# Editing a nanobody against a Campylobacter ureolyticus nucleotidyltransferase domain protein

The target is the polymerase beta nucleotidyltransferase domain-containing protein of Campylobacter ureolyticus.

Target sequence: MENLDNTHLPKGIQDKLIKKLKSLKPREIWIFGSYAKGTPKPSSDIDLFVIKKKIKKDFHEDIVNLRNELNKLGKKYGIDIDLFIDTKDLVEEKLLDEDEFYTSVFDGASRIYTKKDGINISILLQKKSWFDKIMQKVKIIFMKCFGIKDSDAKKNSEI

Starting nanobody (VHH), numbered sequentially along the chain: QVQLVESGGGLVQAGDSLRLACAASGITLSTYAVGWFRQAPGKEREYIARINRYDGSTYYADSVKGRYTISRDNAKNTAYLQMNSLKPEDTANYYCAAGLFYSSSKRPGHYQYWGQGTQVTVSS

Predicted complex (target, then binder):
Amino acid sequence: MENLDNTHLPKGIQDKLIKKLKSLKPREIWIFGSYAKGTPKPSSDIDLFVIKKKIKKDFHEDIVNLRNELNKLGKKYGIDIDLFIDTKDLVEEKLLDEDEFYTSVFDGASRIYTKKDGINISILLQKKSWFDKIMQKVKIIFMKCFGIKDSDAKKNSEI
Amino acid sequence: QVQLVESGGGLVQAGDSLRLACAASGITLSTYAVGWFRQAPGKEREYIARINRYDGSTYYADSVKGRYTISRDNAKNTAYLQMNSLKPEDTANYYCAAGLFYSSSKRPGHYQYWGQGTQVTVSS
């Protein structure tokens, strides 16, 4: 069931989008961008983010037909359709790391399809902020007590 | 560190050809959509071409269709923009960009990585 509201899609296109995207065996389907935020313009795209559990080696060969079908549907409504696809684990990792792109995608996004156990975006963002604030205070107290300068040598995985 | 580095720009005369290259490091370019954009002074950035993730299918803006060809060499981790029959109107700074979408995005904000640009100047 939908856990978010505030999508401003033309009537009927949302159900058609979900029907076509189910061929990907998604765990979740999100709308983001202007249609999710309620600020669409005539030139606005429908921005979709599909979350899967895993992406198999041959998954990308399956996308060609879907991309063509989405392009046809978009032409029928006069609206371009943009599609992003990633795994649940990667999305969670990117949101916890405050990745600029992923954070902007899910800030104000609307989930239009979910299986059980979907991502709780609100909790992820809230936990990261609270944890960071506490760790910063601990860091400041420690540096004051021991005269140790802040060190920020982290390594990130490439996508 | 991901980097996209454009090269191949310069000064040419109308009717000439140029081939731009976009060399990538820190990512496997074939797993990204690669777009080319251009920006003339005082104008908004214009989407001109895209090569899609994995299958290499292509798309062109009407302003360059038939004159430009985008391609990708996976072994060199490099994308190319062949520009033929150049016109003074093609004068601009040309940017390559890489994005993780599976669709026909023309929007700069959907591209995660950008080059610094290479200047193309076409004299009459």

All structures here are predicted, and every binding outcome is computed from them rather than measured.

## Trial 1: Y54L

Against the target, Y54L makes for a worse predicted binder. Tyr54, in the binder's CDR2, rests against His60 on a target helix, whereas the leucine variant cannot be placed on the target with confidence. Leucine is hydrophobic but lacks a flat ring, which may be what suits the histidine. The starting sequence remains the working design.

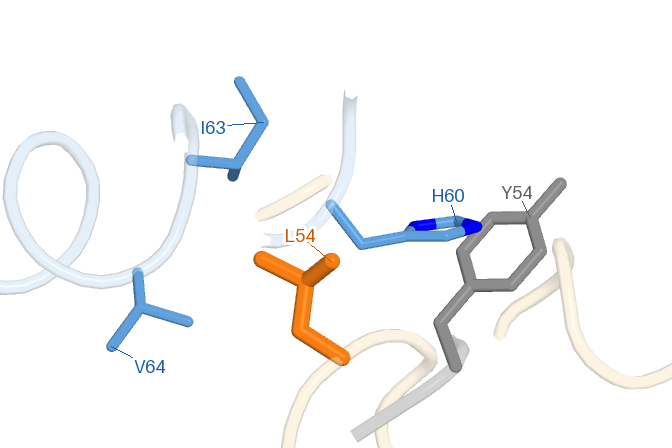
Y54L beside target His60, Ile63 and Val64, with the old side chain gray, the new one orange and target residues blue. Only one of the repeated predictions is pictured each time, with dashes for its possible hydrogen bonds; the description keeps to bonds found in a majority of the models.

## Trial 2: F101H, Y102Q and S103A

The binder is modified through F101H, Y102Q and S103A, and its predicted affinity falls. These CDR3 residues originally lie along a target strand: Phe101 meets target Phe84, Tyr102 contacts target His60, Ile63, Leu83 and Ile85, and Ser103 hydrogen-bonds to target Asp82 and the Leu83 backbone. The variant has no reliable pose and is dropped. Losing two large rings from a hydrophobic patch is a plausible cause, but no single edit can be blamed.

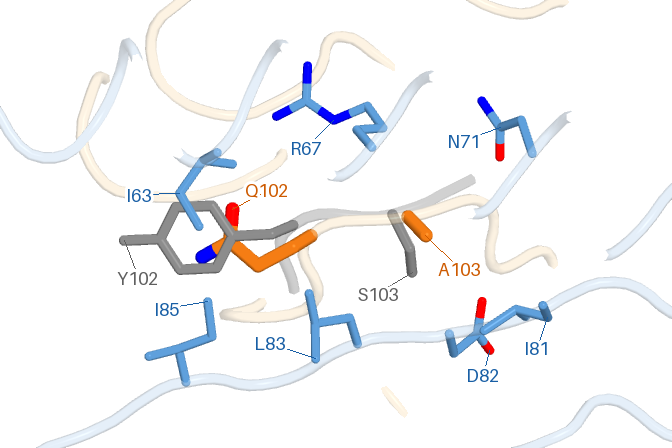
Y102Q and S103A with target residues including Ile63, Asp82, Leu83 and Ile85.

## Trial 3: L100N

With L100N, predicted binding stays about level with the working design. Leu100 in CDR3 only grazes target Phe84 and Tyr102, while the asparagine hydrogen-bonds to target Asp86 and Tyr102. The new bonds may do little more than replace those these polar groups make with water. The edit is not adopted here.

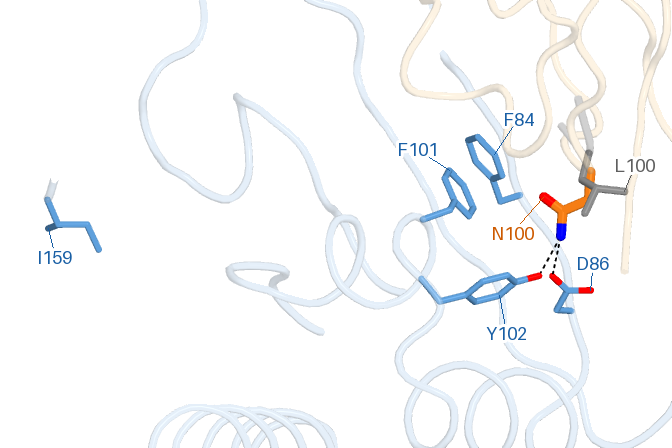
L100N near target Phe84, Asp86, Phe101 and Tyr102.

## Trial 4: R53P

R53P is evaluated for its effect on binding, and the prediction is unfavorable. Arg53 in CDR2 has no consistent contact with the target, so no lost interaction accounts for the result, and the variant's placement is uncertain. Proline restricts the backbone and may distort the loop that presents binder Tyr54 and Asp55. Arg53 stays.

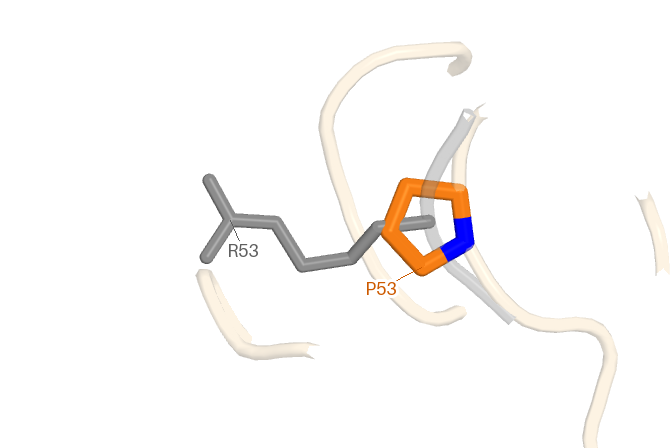
R53P laid onto the earlier design's pose, with no target residue close enough to draw.

## Trial 5: S103M

Carrying S103M, the modelled complex appears more stable than that of the working design. Binder Ser103 contacts only target Asp82 and Leu83. Methionine gives up the hydrogen bond to Asp82 but still touches both residues, pairs its backbone with Leu83, and reaches target Arg67, Leu70, Asn71 and Ile81. Its long, flexible, nonpolar side chain probably fills a space between helix and strand that serine leaves empty. S103M enters the working design.

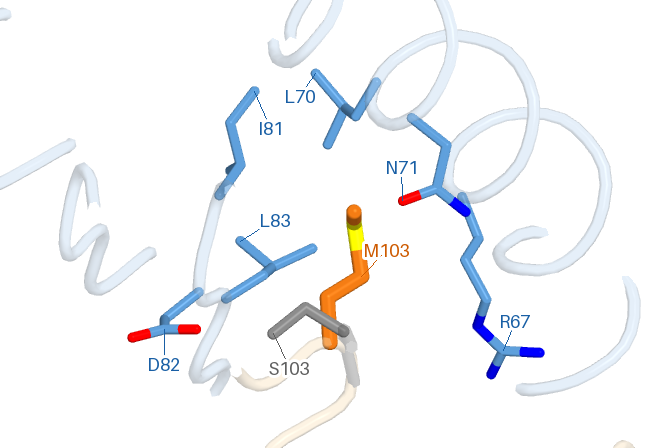
S103M among target Arg67, Leu70, Asn71, Ile81, Asp82 and Leu83.

## Trial 6: H110W

H110W makes for an essentially unchanged binder in the prediction. His110 in CDR3 hydrogen-bonds to target Asp82 and lies against Asp82 and Phe84. Tryptophan keeps these contacts and adds target Phe32, Asp47 and Phe101. However, target Asp82 loses its packing with binder Met103 and its salt bridge with binder Arg107, so gains and losses may cancel. The edit is not kept.

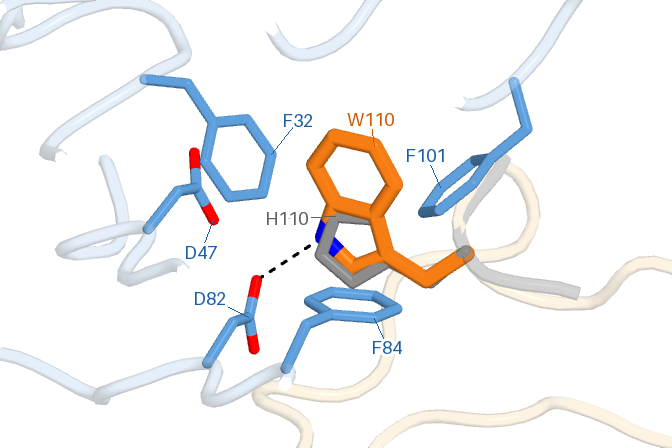
H110W with target Phe32, Asp47, Asp82, Phe84 and Phe101.

## Trial 7: L100N

The binder, now containing Met103, is again modified through L100N, and its predicted affinity rises. Leucine's glancing contacts with target Phe84 and Tyr102 give way to a hydrogen bond with that tyrosine, whose hydroxyl is a natural partner for an amide. The contacts do not explain why this edit is neutral in trial 3, but its value appears to depend on the surrounding sequence. L100N is carried forward.

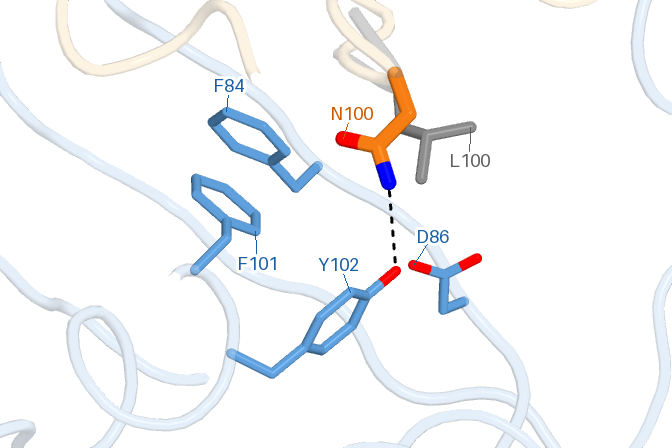
L100N beside target Phe84, Asp86, Phe101 and Tyr102.

## Trial 8: S104R

With S104R, predicted binding deteriorates relative to the working design. Ser104 in CDR3 brushes target Ile81 and Asp82, whereas arginine forms a hydrogen bond with target Asn71 and a salt bridge with target Asp80. These additions do not explain the decline, although ordering and desolvating a long charged side chain may cost more than they return. Ser104 stays.

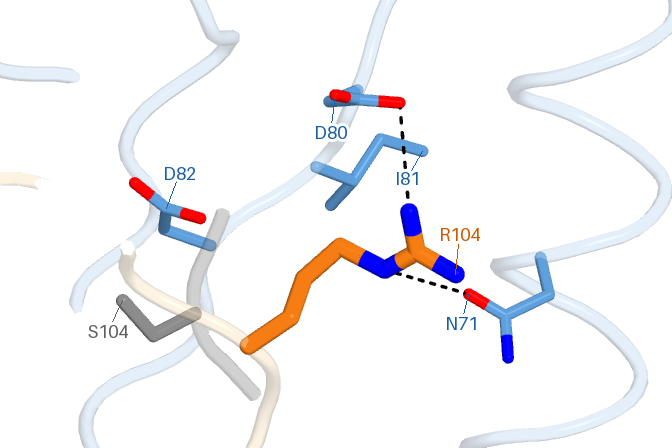
S104R near target Asn71, Asp80, Ile81 and Asp82.

## Trial 9: Y54F

Y54F is assessed for its effect on binding, and the computed verdict is neutral. Phenylalanine sits against target His60 just as tyrosine does. Together with the leucine result, this suggests that the ring matters at this CDR2 position and the hydroxyl is dispensable. The working design is unchanged.

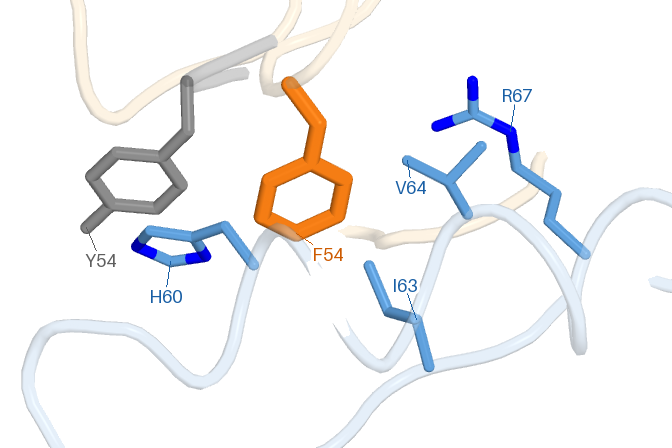
Y54F with target His60, Ile63, Val64 and Arg67.

## Trial 10: M103F

Carrying M103F, the modelled complex appears less stable than that of the working design. Phenylalanine retains the backbone pairing with target Leu83 and the packing against target Arg67, Leu70 and Leu83, but loses methionine's contacts with Asn71, Ile81 and Asp82. A rigid ring probably follows the space between helix and strand less well than a flexible chain. Met103 is retained.

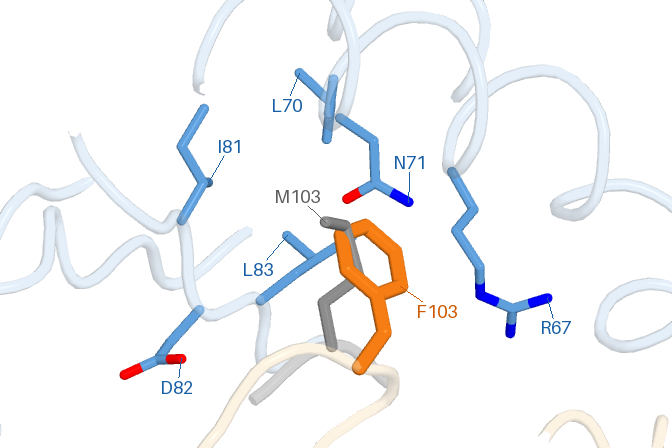
M103F among target Arg67, Leu70, Asn71, Ile81, Asp82 and Leu83.

## Trial 11: S105P

Against the target, S105P makes for a far worse predicted binder. Ser105 in CDR3 has only marginal contact with target Asp82. Proline presses against that residue, while binder Tyr102 loses its hydrogen bond to target His60. Proline has no backbone NH and limits backbone rotation, so it may shift the neighboring stretch of CDR3. The edit is discarded.

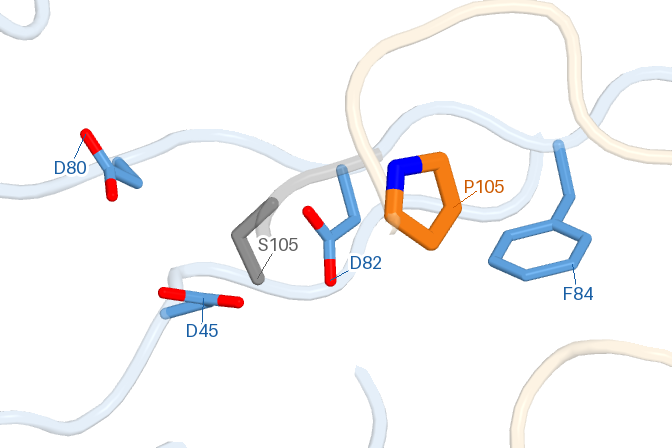
S105P near target Asp45, Asp80, Asp82 and Phe84.

## Trial 12: Y54K

When the binder is modified through Y54K, its expected affinity falls. Lysine, like tyrosine, lies against target His60, but binder Tyr102 loses both its hydrogen bond and its packing with that histidine. Since leucine also fares worse and phenylalanine holds level, the simplest inference is that position 54 prefers an aromatic ring. Lysine is not adopted.

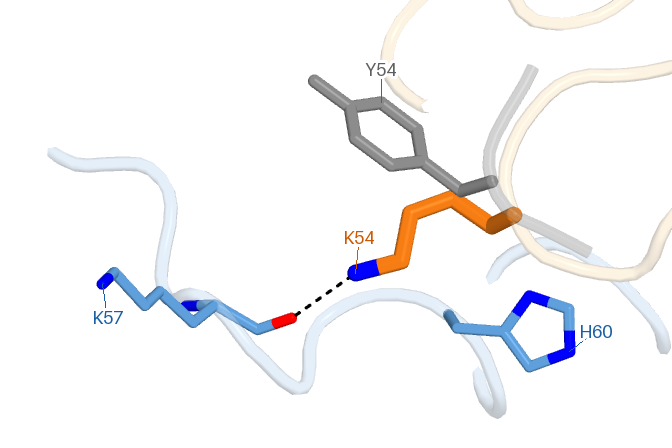
Y54K beside target Lys57 and His60.

## Trial 13: F101L

With F101L, computed binding weakens relative to the working design. Both side chains contact target Phe84 from CDR3, but the interface changes elsewhere. Binder Asn52 gains contact with target Arg67 and binder Lys106 forms a salt bridge with target Asp80, while binder Tyr102 disengages from target His60. The smaller side chain may seat the loop differently or make a poorer partner for the Phe84 ring. Binder Phe101 stays.

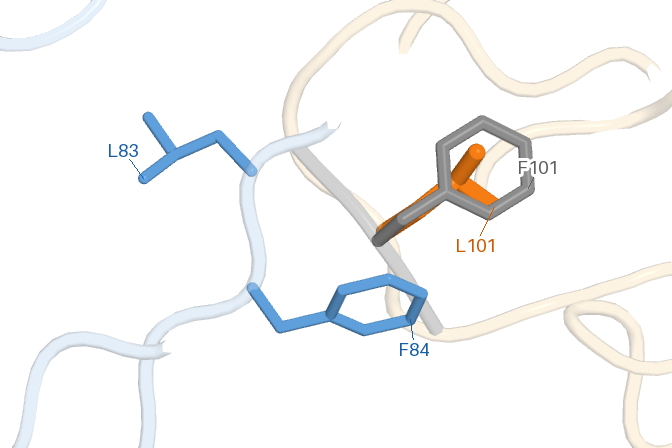
F101L with target Leu83 and Phe84.

## Trial 14: Y54F, S57Q and H110Y

Y54F, S57Q and H110Y are evaluated together, and the predicted effect on binding is favorable. In CDR2, Phe54 keeps the contact with target His60, while Gln57 loses serine's hydrogen bond to target Arg67 and finds no lasting partner. In CDR3, Tyr110 stays against target Asp82 and Phe84, extends to Phe32 and Asp47, and hydrogen-bonds to Asp47 instead of Asp82. Binder Tyr102 loses its contacts with target His60, so these appear not to be essential.

The broader packing of Tyr110 is a plausible source of the gain, but neither H110Y nor S57Q is tested alone, and the credit belongs to the set. All three edits join the working design.

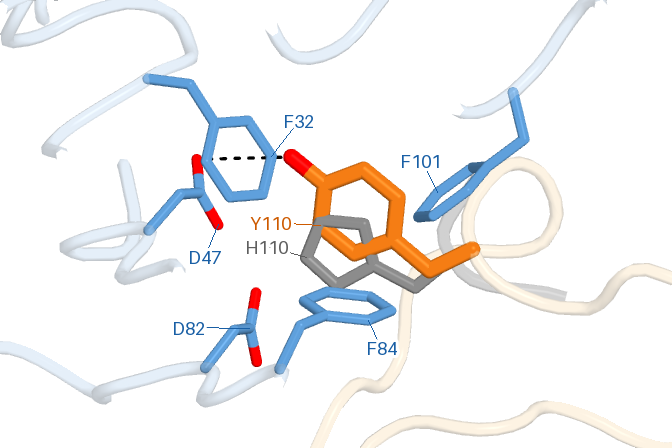
H110Y among target Phe32, Asp47, Asp82, Phe84 and Phe101.

## Trial 15: R107T

Carrying R107T, the complex is predicted to be less stable than that of the working design. Arg107 in CDR3 forms a salt bridge with target Asp47, whereas threonine merely skims target Asp45 and Asp82. This acidic cluster probably favors a positive charge on a long side chain, and threonine offers neither charge nor reach. Arg107 is retained.

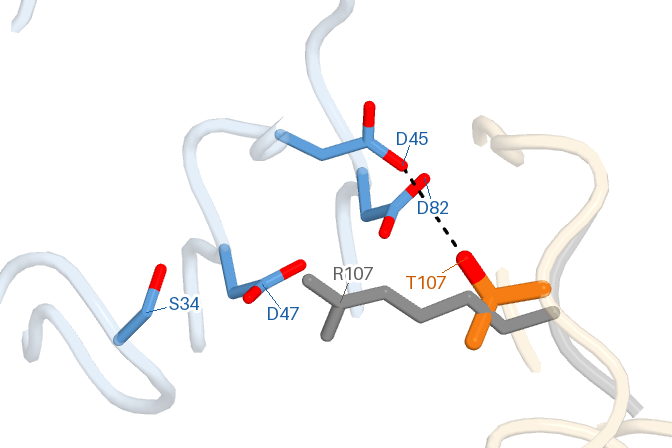
R107T near target Ser34, Asp45, Asp47 and Asp82.

## Trial 16: M103V

M103V makes for a much poorer predicted binder. Valine preserves the backbone pairing with target Leu83 and still touches Arg67 and Leu83, but no longer reaches target Leu70, Asn71 or Ile81. The salt bridge from binder Arg107 to target Asp47 also disappears. Alongside serine and phenylalanine, this suggests that the site needs length and flexibility as well as hydrophobicity. Met103 stays.

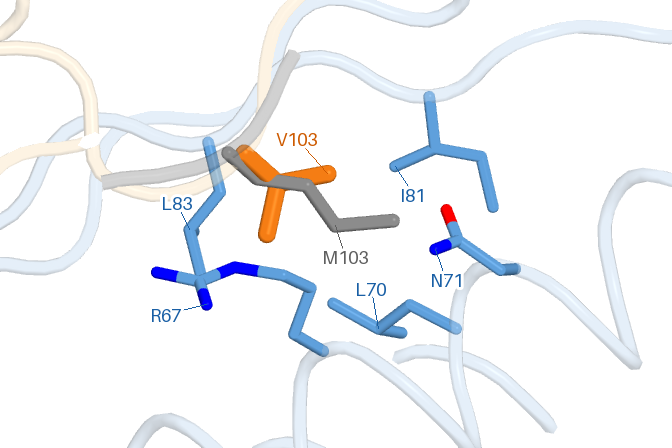
M103V with target Arg67, Leu70, Asn71, Ile81 and Leu83.

## Trial 17: R53Y, S105F and Y110F

The binder is modified through R53Y, S105F and Y110F, and its predicted affinity falls sharply. In the working design, Arg53 lightly touches target Arg67, Ser105 makes a backbone hydrogen bond to target Asp82, and Tyr110 hydrogen-bonds to target Asp47. The variant yields no dependable pose, so its contacts are unknown. Removing the hydroxyl at 110, adding bulk at 105 or altering CDR2 could each contribute. None of the edits is kept.

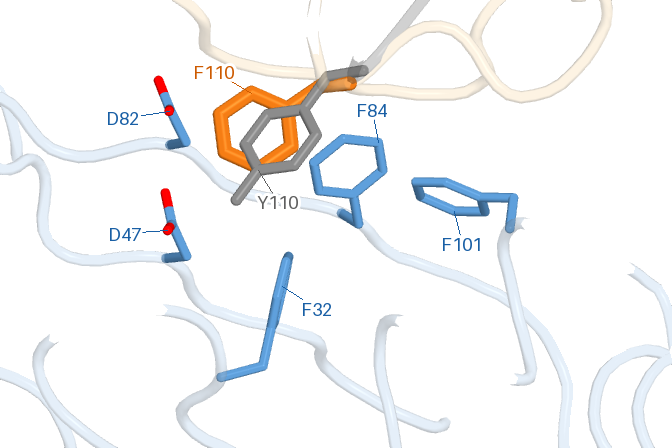
Y110F beside target Phe32, Asp47, Asp82, Phe84 and Phe101.

## Trial 18: D55Y

With D55Y, predicted binding deteriorates greatly. Asp55 in CDR2 forms a salt bridge with target Arg67. Tyrosine instead lies against target His60, Glu61 and Val64 and hydrogen-bonds to the backbone of the first two. The charge pair appears to be worth much more than this wider contact along the helix, and Asp55 stays.

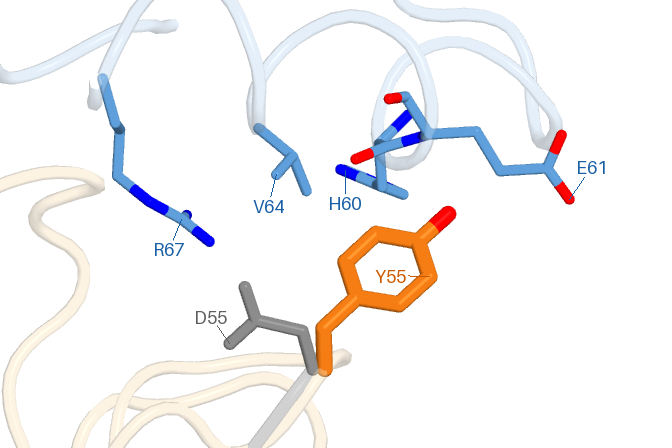
D55Y with target His60, Glu61, Val64 and Arg67.

## Final design

The best design is the one from trial 14, which carries Y54F, S57Q, L100N, S103M and H110Y. It is predicted to bind far better than the starting nanobody, and its interface is modelled with confidence.

Final sequence: QVQLVESGGGLVQAGDSLRLACAASGITLSTYAVGWFRQAPGKEREYIARINRFDGQTYYADSVKGRYTISRDNAKNTAYLQMNSLKPEDTANYYCAAGNFYMSSKRPGYYQYWGQGTQVTVSS

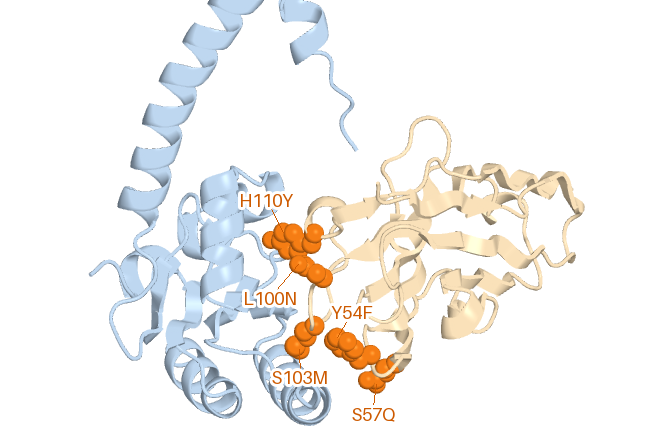
The final complex, with the target pale blue, the binder pale orange and side chains that differ from the start as orange spheres.

## What this target wants from a binder

The predictions favor a CDR3 that pairs its backbone with target Leu83 through positions 102 and 103 and covers the nearby hydrophobic surface. Binder Phe101 supplies a ring for target Phe84, and binder Tyr102 lies against target Phe59, Ile63, Leu83 and Ile85. At 103, a long, flexible methionine reaching target Leu70, Asn71 and Ile81 does better than serine, phenylalanine or valine.

Around this core, the predictions favor complementary charges, with binder Asp55 facing target Arg67 and binder Arg107 facing target Asp47. They also favor an aromatic ring at 54 against target His60 and, with Met103 present, an asparagine at 100 bonded to target Tyr102. Tyrosine at 110 fits among target Phe32, Asp47, Asp82 and Phe84, although its benefit is seen only in combination with other edits.

The changes to avoid are proline at 53 or 105, arginine at 104, loss of the ring at 54 or 101, and removal of either salt bridge. Extra contacts alone are a poor guide, since edits at 55 and 104 add them and still lower predicted binding.